A single phenylalanine stands at the center of this site, on a strand of the target, a MoaD/ThiS family protein from the Terrabacteria group. Around it lie more greasy and aromatic side chains, and beyond them a scatter of positive charges. The binder is a 65-residue minibinder.

Target sequence: MNVRVYATLRPIVGGKEAQLTTGAGDTFRQMIEEMITRWPELKREFFDSNGELRSNIHIFLNGRDVRYLGGLDTTIPENADVCIFPPVGGGMPR

Starting binder sequence: MSPKEALEEAKEMKKKGEPAMIKLEGYPYPLVVLDGKYYLYNDDTDEIREYTLEELEKLIEEVEQ

Structure prediction before any mutation:
Amino acid sequence: MNVRVYATLRPIVGGKEAQLTTGAGDTFRQMIEEMITRWPELKREFFDSNGELRSNIHIFLNGRDVRYLGGLDTTIPENADVCIFPPVGGGMPR
Amino acid sequence: MSPKEALEEAKEMKKKGEPAMIKLEGYPYPLVVLDGKYYLYNDDTDEIREYTLEELEKLIEEVEQ
């Protein structure tokens, strides 16, 4: 599937979207793991030193933050609109 | 969703304290609700700006003319 990425994530993936083999029926955890495998820099963008998803990283499923669903264990539905929104203040030049 | 409907949804999400990204029909930039605030994300420049509810209402009125 295609995942839209924003701001500081765009230079890392080389565009506004990432084409992944992860898709409907998989979990968001699997999606994140594929992304980190392809772009190892994303590990520190997504996770803190404790291995927890950073509180200021938002994965939106159809406009809703997955933290308010099943977190990373949420199953990706068919025809999902998925994007990852990083912290805008922390990643922007000042 | 119409810009008016999108603003009502954003108000509900802000009230709940839940982050959201809401597309505005006929407008290129999504409405983002984070940390009890409203933002518009300029997808062309990768800039985000905070808007008050009043500013959003005014913007939506202009779009729907």
């Amino acid at each position: 599937m295609n995942v839209r990425v924003y701001a500081t994530l765009r230079p890392i993936v080389g565009g506004k979207e990432a084409q992944l083999t992860t898709g409907a029926g998989d979990t968001f955890r699997q999606m994140i793991e594929e992304m980190i495998t392809r772009w190892p820099e994303l590990k520190r963008e997504f996770f803190d030193s404790n291995g927890e998803l950073r509180s200021n990283i938002h994965i939106f499923l159809n406009g809703r933050d997955v933290r308010y669903l099943g977190g990373l264990d949420t199953t990706i539905p068919e025809n999902a609109d998925v994007c990852i929104f990083p912290p805008v203040g922390g990643g922007m030049p000042r | 969703m119409s810009p008016k409907e999108a603003l009502e949804e954003a108000k509900e999400m802000k009230k709940k304290g839940e982050p959201a990204m809401i597309k505005l029909e006929g407008y290129p930039y999504p409405l983002v609700v984070l940390d009890g605030k409203y933002y518009l994300y300029n997808d062309d420049t990768d800039e985000i700006r905070e808007y008050t509810l009043e500013e959003l209402e005014k913007l939506i009125e202009e779009v729907e003319q």

That phenylalanine is the target's F85. In the starting model, five binder side chains lean on it: M21, V32, L34, Y41 and I48. At the edges, the binder's acids pair with the target's basic residues, D43 with R10 and K16, D46 with R10, and E18 with R64. Everything here, structures and binding effects alike, comes from computation and not from the bench, so whether any of these designs really binds is unknown. Each mutant below is compared with the parent sequence, meaning the best design so far.

## Mutant 1: M21E, L34I, D43E

Q: What happens when three contact positions change together? M21, on the binder's first strand, packs on the target's Y6, F60, C83 and F85 and shares a backbone-backbone hydrogen bond with G63. L34, on strand 2, covers the target's H58 and F85. D43, in a loop, forms salt bridges with the target's R10 and K16.

A: The trio is predicted to be tolerated, with no real change, so the parent sequence stays as it is. E21 gains a salt bridge with the target's R4 but loses Y6 and F85, and it sits near D81, a like charge. I34 trades F85 for V88, and E43 keeps only K16. Gains and losses probably offset each other.

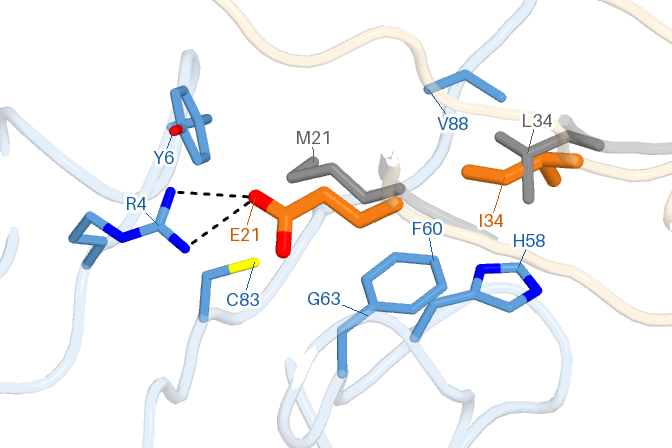
Close-up of the M21E and L34I swaps, old side chains gray and new ones orange, with target residues R4, Y6, H58, F60, G63, C83 and V88 in blue. Dashes in these pictures mark polar contacts in a single prediction; only those that persist from model to model count as bonds in the text.

## Mutant 2: E18Q

Q: Does the loop residue E18 need its charge? It forms a salt bridge with the target's R64 and packs on the target's Y68. The swap to glutamine removes the charge and keeps nearly the same size.

A: Apparently not: the swap is predicted to be harmless, and the parent sequence is kept. Q18 still packs on the target's Y68. The binder's E9, on helix 1, now forms a salt bridge with R64, and M13 packs on R64 too, which may make up for the lost charge pair.

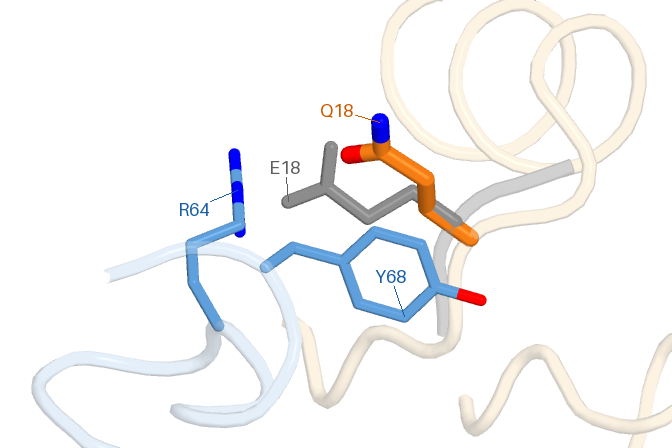
Close-up of the E18Q swap beside target residues R64 and Y68.

## Mutant 3: K14L, M21L, L34V

Q: Can greasy residues stand in for one another here? M21 and L34 still hold the contacts described for the first mutant, while K14, on helix 1, has no steady contact with the target. The swaps are K14L, M21L and L34V.

A: Together they are predicted to be tolerated, about level with the parent sequence, which does not change. L21 keeps the target's Y6 and F60 and the backbone bond to G63, but not C83 or F85. V34 keeps H58 only, and L14 still touches nothing steadily. The site's greasy character survives, which is probably why little changes.

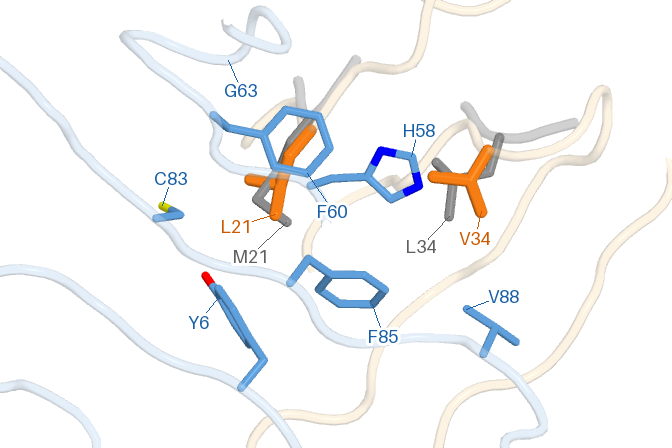
Close-up of the M21L and L34V swaps with target residues Y6, H58, F60, G63, C83, F85 and V88.

## Mutant 4: E18Q, M21L, I22F

Q: What if E18Q and M21L are combined with a new swap, I22F? E18 holds the target's R64 and Y68, and M21 covers Y6, F60, C83 and F85. I22, next along strand 1, has no steady target contact.

A: This mutant is predicted to be hugely advantageous, and all three swaps carry forward into the parent sequence. F22 packs on the target's G63 and R64, L21 keeps every contact M21 had, and E9 and M13 again engage R64. The new aromatic surface is a plausible source of the gain, but I22F is never tested alone, so the credit stays shared.

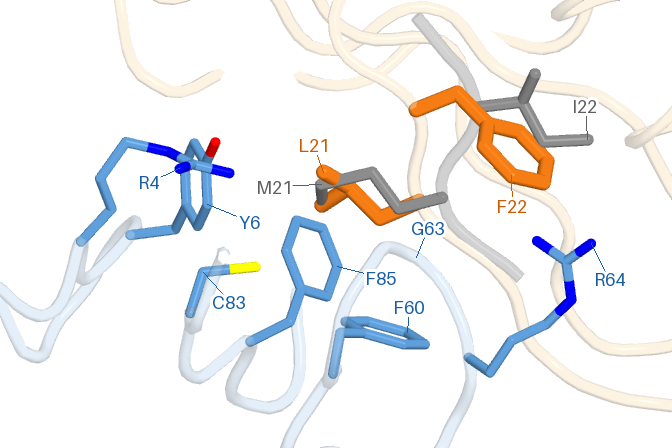
Close-up of the M21L and I22F swaps with target residues R4, Y6, F60, G63, R64, C83 and F85.

## Mutant 5: L21P, F22Y, Y41A

Q: How much do L21, F22 and Y41 matter as a group? L21 packs on the target's Y6, F60, C83 and F85, and F22 on G63 and R64. Y41, on strand 3, packs on the target's Y6, A7 and F85, and its side chain hydrogen-bonds to the backbone of A7. The swaps are L21P, F22Y and Y41A.

A: The trio is predicted to be severely damaging, and the parent sequence stands. P21 keeps only the target's F60 and G63 and loses the backbone bond, Y22 has no steady contact, and A41 merely grazes Y6 and F85. So much lost packing probably hurts, though the three swaps cannot be separated.

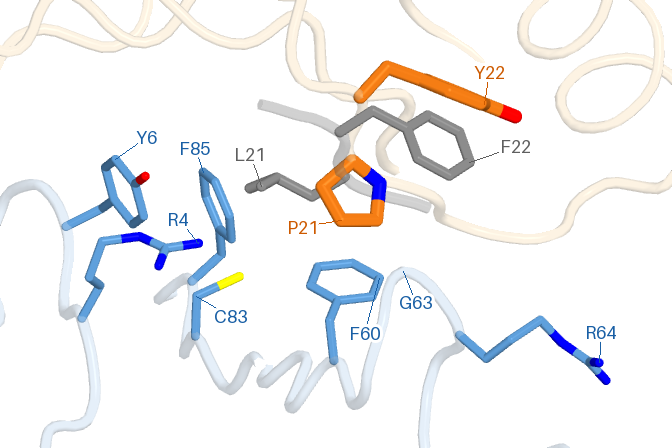
Close-up of the L21P and F22Y swaps with target residues R4, Y6, F60, G63, R64, C83 and F85.

## Mutant 6: P19R, L21R, L34S

Q: Can polar contacts replace greasy ones? P19, in a loop, packs on the target's H58, F60, D65 and Y68. L21 sits in the greasy patch, and L34 covers H58 and F85. The swaps are P19R, L21R and L34S.

A: The prediction is strongly harmful, so none of the three is kept. R19 gains a salt bridge with the target's D65 and hydrogen bonds to the backbone of S55 and I57, but it lies near R67, a like charge. R21 pairs with D81, and S34 hydrogen-bonds to H58. The binder also shifts on the target. Putting polar groups among greasy neighbors is a likely cost that the new bonds do not repay.

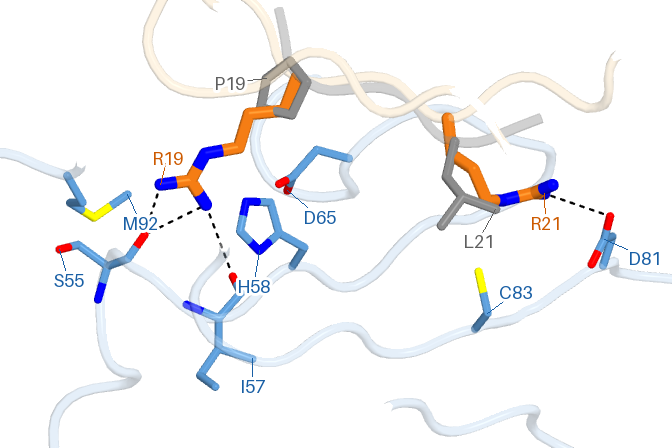
Close-up of the P19R and L21R swaps with target residues S55, I57, H58, D65, D81, C83 and M92.

## Mutant 7: Q18L, P30Q, E47R

Q: What do three swaps around the rim do? Q18 packs on the target's Y68, and P30, in a loop, packs on Y6. E47, on strand 4, has no steady target contact. The swaps are Q18L, P30Q and E47R.

A: They are predicted to be very damaging together, and the parent sequence is unchanged. Yet L18 still packs on the target's Y68, Q30 adds a hydrogen bond to Y6, and R47 only brushes R94. K23 does lose its packing on the target's R4, but the contacts do not account for so large a drop.

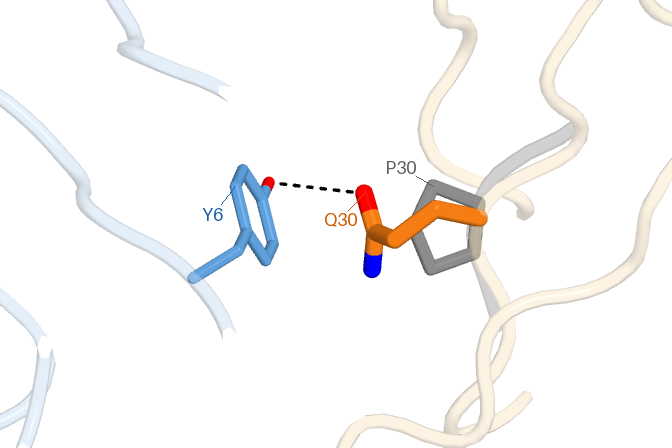
Close-up of the P30Q swap beside target residue Y6.

## Mutant 8: K23P

Q: Is the lysine at position 23 needed? This loop residue packs on the target's R4 even though both carry positive charge. The swap is K23P.

A: It is predicted to be harmless, neither better nor worse, and K23 remains in the parent sequence. P23 makes only marginal contact with the target's R4 and D81. Losing some packing while also removing a like-charge neighbor may roughly cancel out.

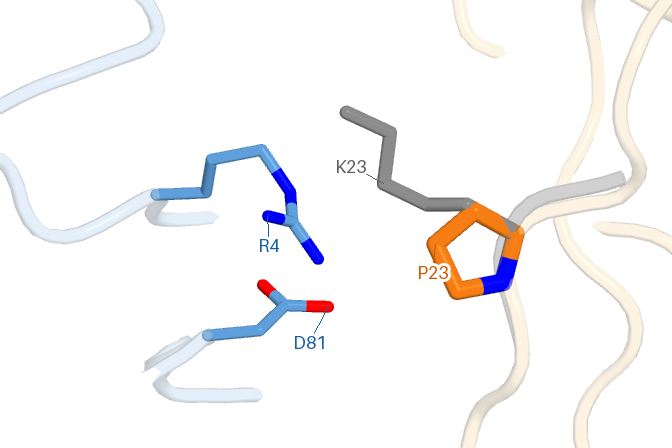
Close-up of the K23P swap with target residues R4 and D81.

## Mutant 9: L21K, F22Y, V32A

Q: What if the greasy surface is thinned at three places? L21 and F22 hold their usual contacts on strand 1, and V32, on strand 2, packs on the target's F85. The swaps are L21K, F22Y and V32A.

A: The result is predicted to be severely harmful, and the parent sequence holds. K21 hydrogen-bonds to the target's Y6 and still packs on F60, C83 and F85, but Y22 and A32 have no steady contact. The binder's D43 also loses its salt bridge with the target's R10. Reduced greasy packing is the likely theme, with no single swap isolated.

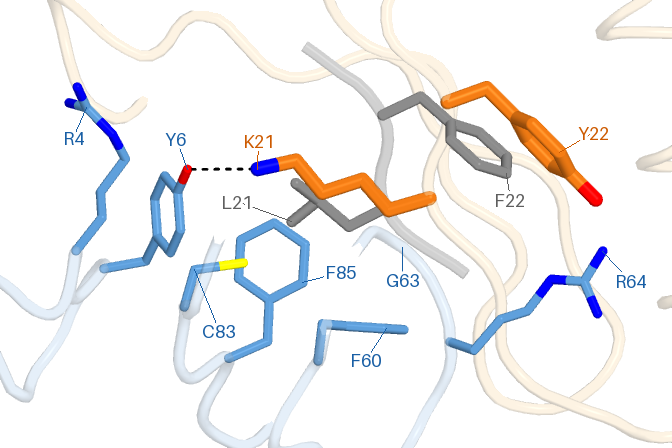
Close-up of the L21K and F22Y swaps with target residues R4, Y6, F60, G63, R64, C83 and F85.

## Mutant 10: Q18V, K23E, P30K

Q: Does rearranging charge near the target's R4 change the picture? K23 packs there despite the like charge, P30 packs on the target's Y6, and Q18 on Y68. The swaps are Q18V, K23E and P30K.

A: This combination is predicted to be heavily damaging, and it is set aside. E23 does form a salt bridge with the target's R4, but it lies near D81, a like charge, while K30 brings a positive charge close to R4. V18 keeps Y68. Elsewhere, L21 loses the target's Y6 and C83, and L34 loses F85. The new charge clashes may contribute, though the swaps are not separated.

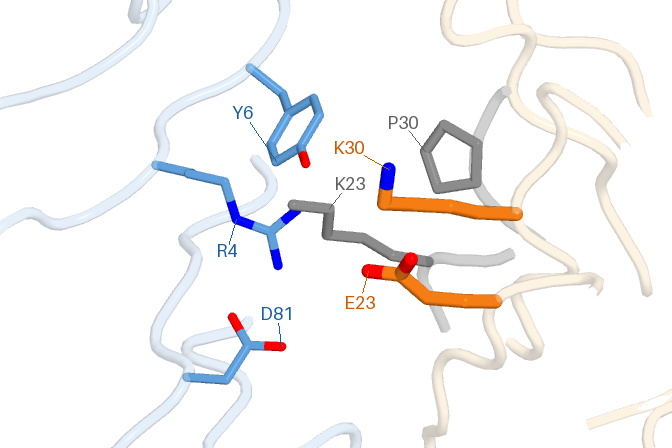
Close-up of the K23E and P30K swaps with target residues R4, Y6 and D81.

## Mutant 11: P19M, A20S, L21N

Q: How do three neighboring swaps fare where the loop enters strand 1? P19 packs on the target's H58, F60, D65 and Y68, A20 grazes F60 and G63, and L21 fills the greasy patch. The swaps are P19M, A20S and L21N.

A: They are predicted to be profoundly harmful, leaving the parent sequence as it was. M19 gains the target's F85 but gives up D65 and Y68, and S20 changes little. N21 keeps F60, C83 and the backbone bond to G63, but loses Y6 and F85. A polar asparagine probably suits this greasy spot poorly, although its companions may share the blame.

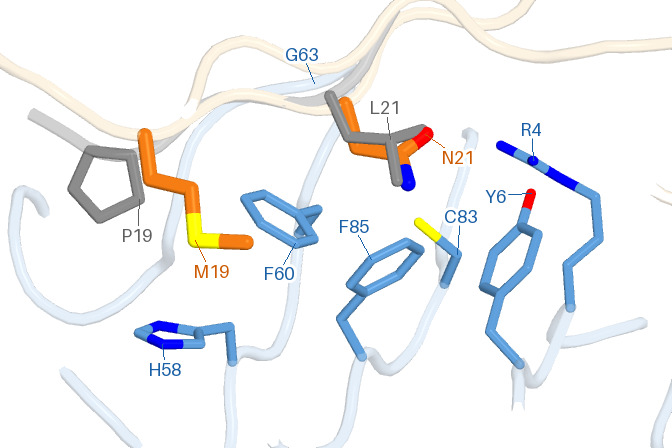
Close-up of the P19M and L21N swaps with target residues Y6, H58, F60, G63, C83 and F85, and R4 nearby.

## Mutant 12: L21R, L34F, E47R

Q: Can a larger aromatic at position 34 work alongside two new arginines? L21 and L34 both pack on the target's F85, with L34 also covering H58, while E47 has no steady contact. The swaps are L21R, L34F and E47R.

A: The mutant is predicted to be drastically damaging, and nothing is carried forward. The model does not settle on a trustworthy placement of the binder, so there are no new contacts to interpret. A charge at position 21 may be part of the problem, but this mutant cannot show it.

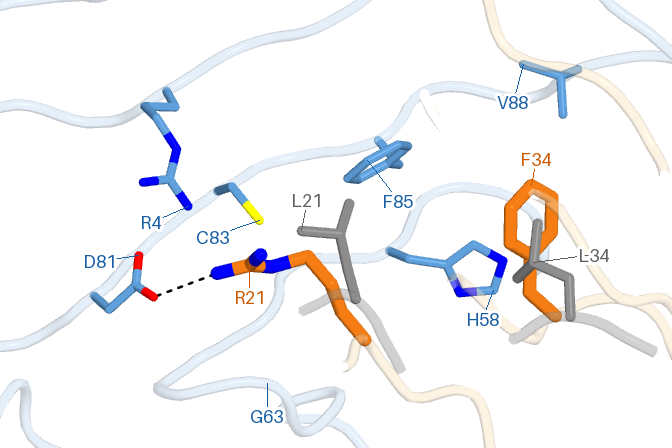
Close-up of the L21R and L34F swaps with target residues R4, H58, G63, D81, C83, F85 and V88.

## Mutant 13: Y41T

Q: What does Y41 contribute by itself? It packs on the target's Y6, A7 and F85, and its side chain hydrogen-bonds to the backbone of A7. Threonine keeps a hydroxyl but loses the ring.

A: This lone swap is predicted to be severely damaging, so Y41 stays. T41 still packs on the target's Y6 and F85, but both contacts with A7 are gone. New contacts elsewhere, including a salt bridge between the binder's K23 and the target's D81, do not compensate. The likely reason is that threonine is too small to replace tyrosine.

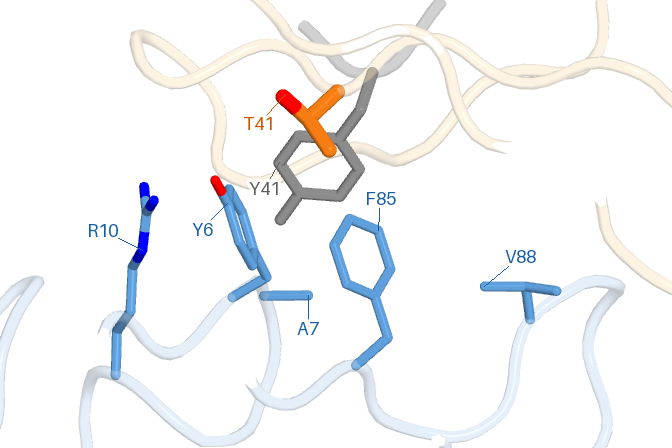
Close-up of the Y41T swap with target residues Y6, A7, R10, F85 and V88.

## Mutant 14: M13N, L21N, Y41L

Q: What if a greasy residue replaces Y41 while two others turn polar? M13 packs on the target's R64, L21 on the greasy patch, and Y41 on Y6, A7 and F85. The swaps are M13N, L21N and Y41L.

A: Again the prediction is severely harmful, and the parent sequence is retained. N13 has no steady contact, and N21 keeps only the target's F60 and the backbone bond to G63. L41 packs on Y6 and F85 but loses A7. The binder's D43 also drops its salt bridge with the target's K16. Lost greasy packing at position 21 and the lost hydrogen bond at 41 probably both matter.

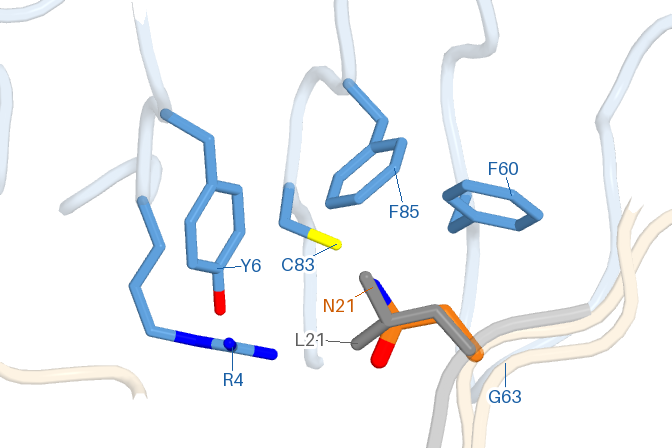
Close-up of the L21N swap with target residues R4, Y6, F60, G63, C83 and F85.

## Mutant 15: D35R

Q: Can a residue that never touches the target matter? D35 sits in a loop with no steady target contact, and the swap to arginine reverses its charge.

A: It is predicted to be plainly helpful, and D35R joins the parent sequence. R35 has no steady target contact either, so the contacts do not explain the gain.

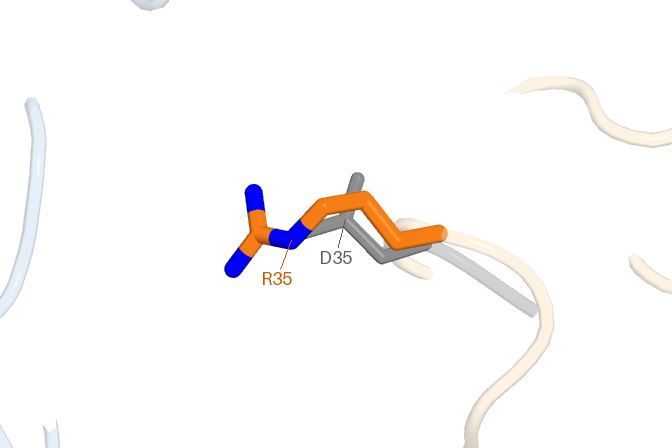
Close-up of the D35R swap, with no target residue close enough to be drawn.

## Mutant 16: I48P

Q: What does I48 do on strand 4? It packs on the target's F85 and V88. The swap is I48P.

A: Proline is predicted to be clearly harmful here, and I48 is kept. P48 packs on the target's M92 instead, and Y41 loses its hydrogen bond to the backbone of A7. R35 gains a hydrogen bond to the backbone of the target's R94, but that does not rescue the mutant. Losing greasy contact with F85 and V88 is the likely cost.

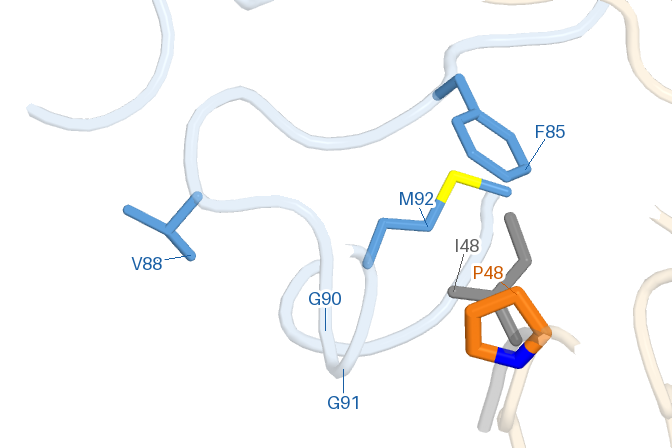
Close-up of the I48P swap with target residues F85, V88, G90, G91 and M92.

## Mutant 17: A20G, L34Y, I48P

Q: Does I48P behave differently in new company? A20 grazes the target's F60 and G63, L34 packs on H58 and F85, and I48 on F85 and V88. The swaps are A20G, L34Y and I48P.

A: The set is predicted to be clearly damaging, and the parent sequence remains. G20 grazes the same residues, Y34 keeps the target's H58 but loses F85, and P48 moves to M92 and P93. V32 leaves F85 as well. Weaker cover over F85 is a reasonable inference.

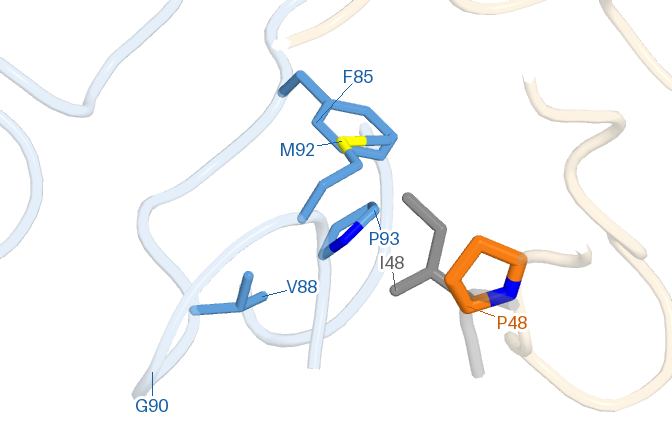
Close-up of the I48P swap with target residues F85, V88, G90, M92 and P93.

## Mutant 18: Y41M

Q: Can a long, flexible, greasy side chain replace Y41? In the current parent sequence, Y41 packs on the target's Y6, F85 and V88 and hydrogen-bonds to the backbone of A7. The swap is Y41M.

A: It is predicted to be severely harmful, so the tyrosine stays. M41 still packs on the target's Y6 and F85, but V88 and the hydrogen bond are lost. Methionine has no hydroxyl to restore that bond, a likely part of the cost.

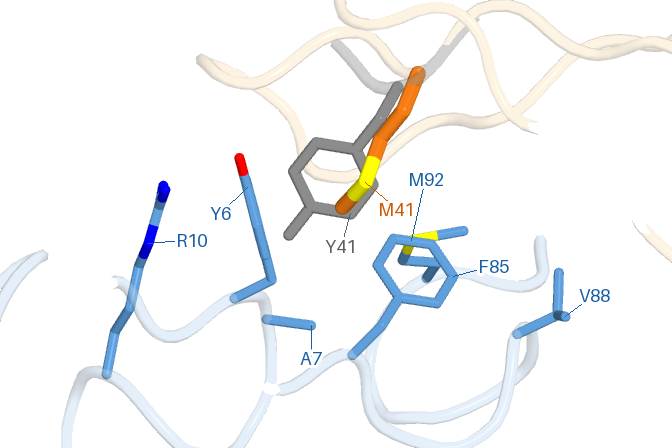
Close-up of the Y41M swap with target residues Y6, A7, R10, F85, V88 and M92.

## Mutant 19: A20G, V32L, I48P

Q: Can a bigger residue at position 32 offset I48P? V32 packs on the target's F85, I48 on F85 and V88, and A20 grazes F60 and G63. The swaps are A20G, V32L and I48P.

A: The trio is predicted to be clearly damaging, and none of it is adopted. L32 still packs on the target's F85, but P48 only skims P93, and L21 loses C83 and F85. The added bulk at 32 does not seem to make up for the greasy contact lost at 48.

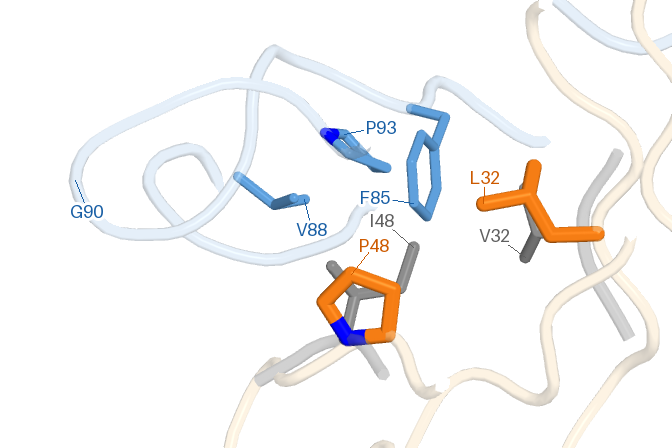
Close-up of the V32L and I48P swaps with target residues F85, V88, G90 and P93.

## What this target wants from a binder

The best design overall is the starting sequence plus E18Q, M21L, I22F and D35R, and it is predicted to be far better than the start.

Final binder sequence: MSPKEALEEAKEMKKKGQPALFKLEGYPYPLVVLRGKYYLYNDDTDEIREYTLEELEKLIEEVEQ

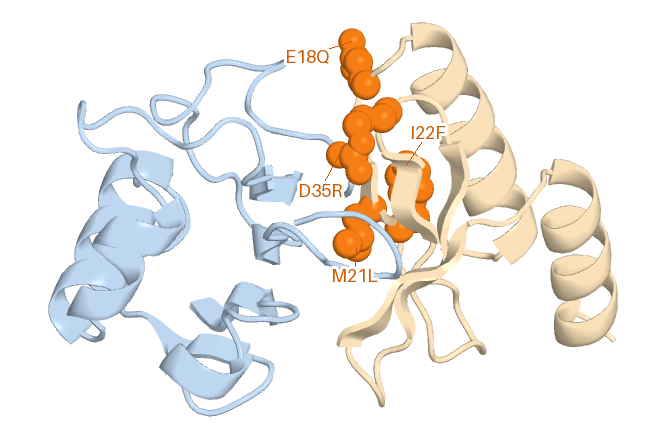
The whole final complex, target pale blue and binder pale orange, with the side chains that differ from the start shown as orange spheres.

The predictions favor a greasy center around the target's F85, with a tyrosine at its edge. Position 41 gives the clearest lesson: threonine and methionine each fail alone, and alanine and leucine fail in company. Only tyrosine combines a broad ring with the hydrogen bond to the backbone of A7.

Position 48 favors isoleucine over proline, which costs contact with F85 and V88. Position 21 favors leucine in the improved design, where proline, arginine, lysine and asparagine all appear in failing groups. The evidence is less than clean, because glutamate was tolerated there in the starting design. At 34, isoleucine and valine were tolerated in groups, while serine, phenylalanine and tyrosine appeared only in losing ones.

Phenylalanine at 22 suits the surface by the target's G63 and R64; tyrosine lost those contacts twice, though never alone. At the rim, acids at 43 and 46 match the target's basic R10 and K16, with 46 untested. Position 18 does not need its charge, and 23 accepts proline. Arginine at 35 is favored for reasons the contacts do not show.

What to avoid, on these predictions, is losing tyrosine at 41, placing proline at 48, or trading the greasy center for polar groups on the strength of a few new bonds.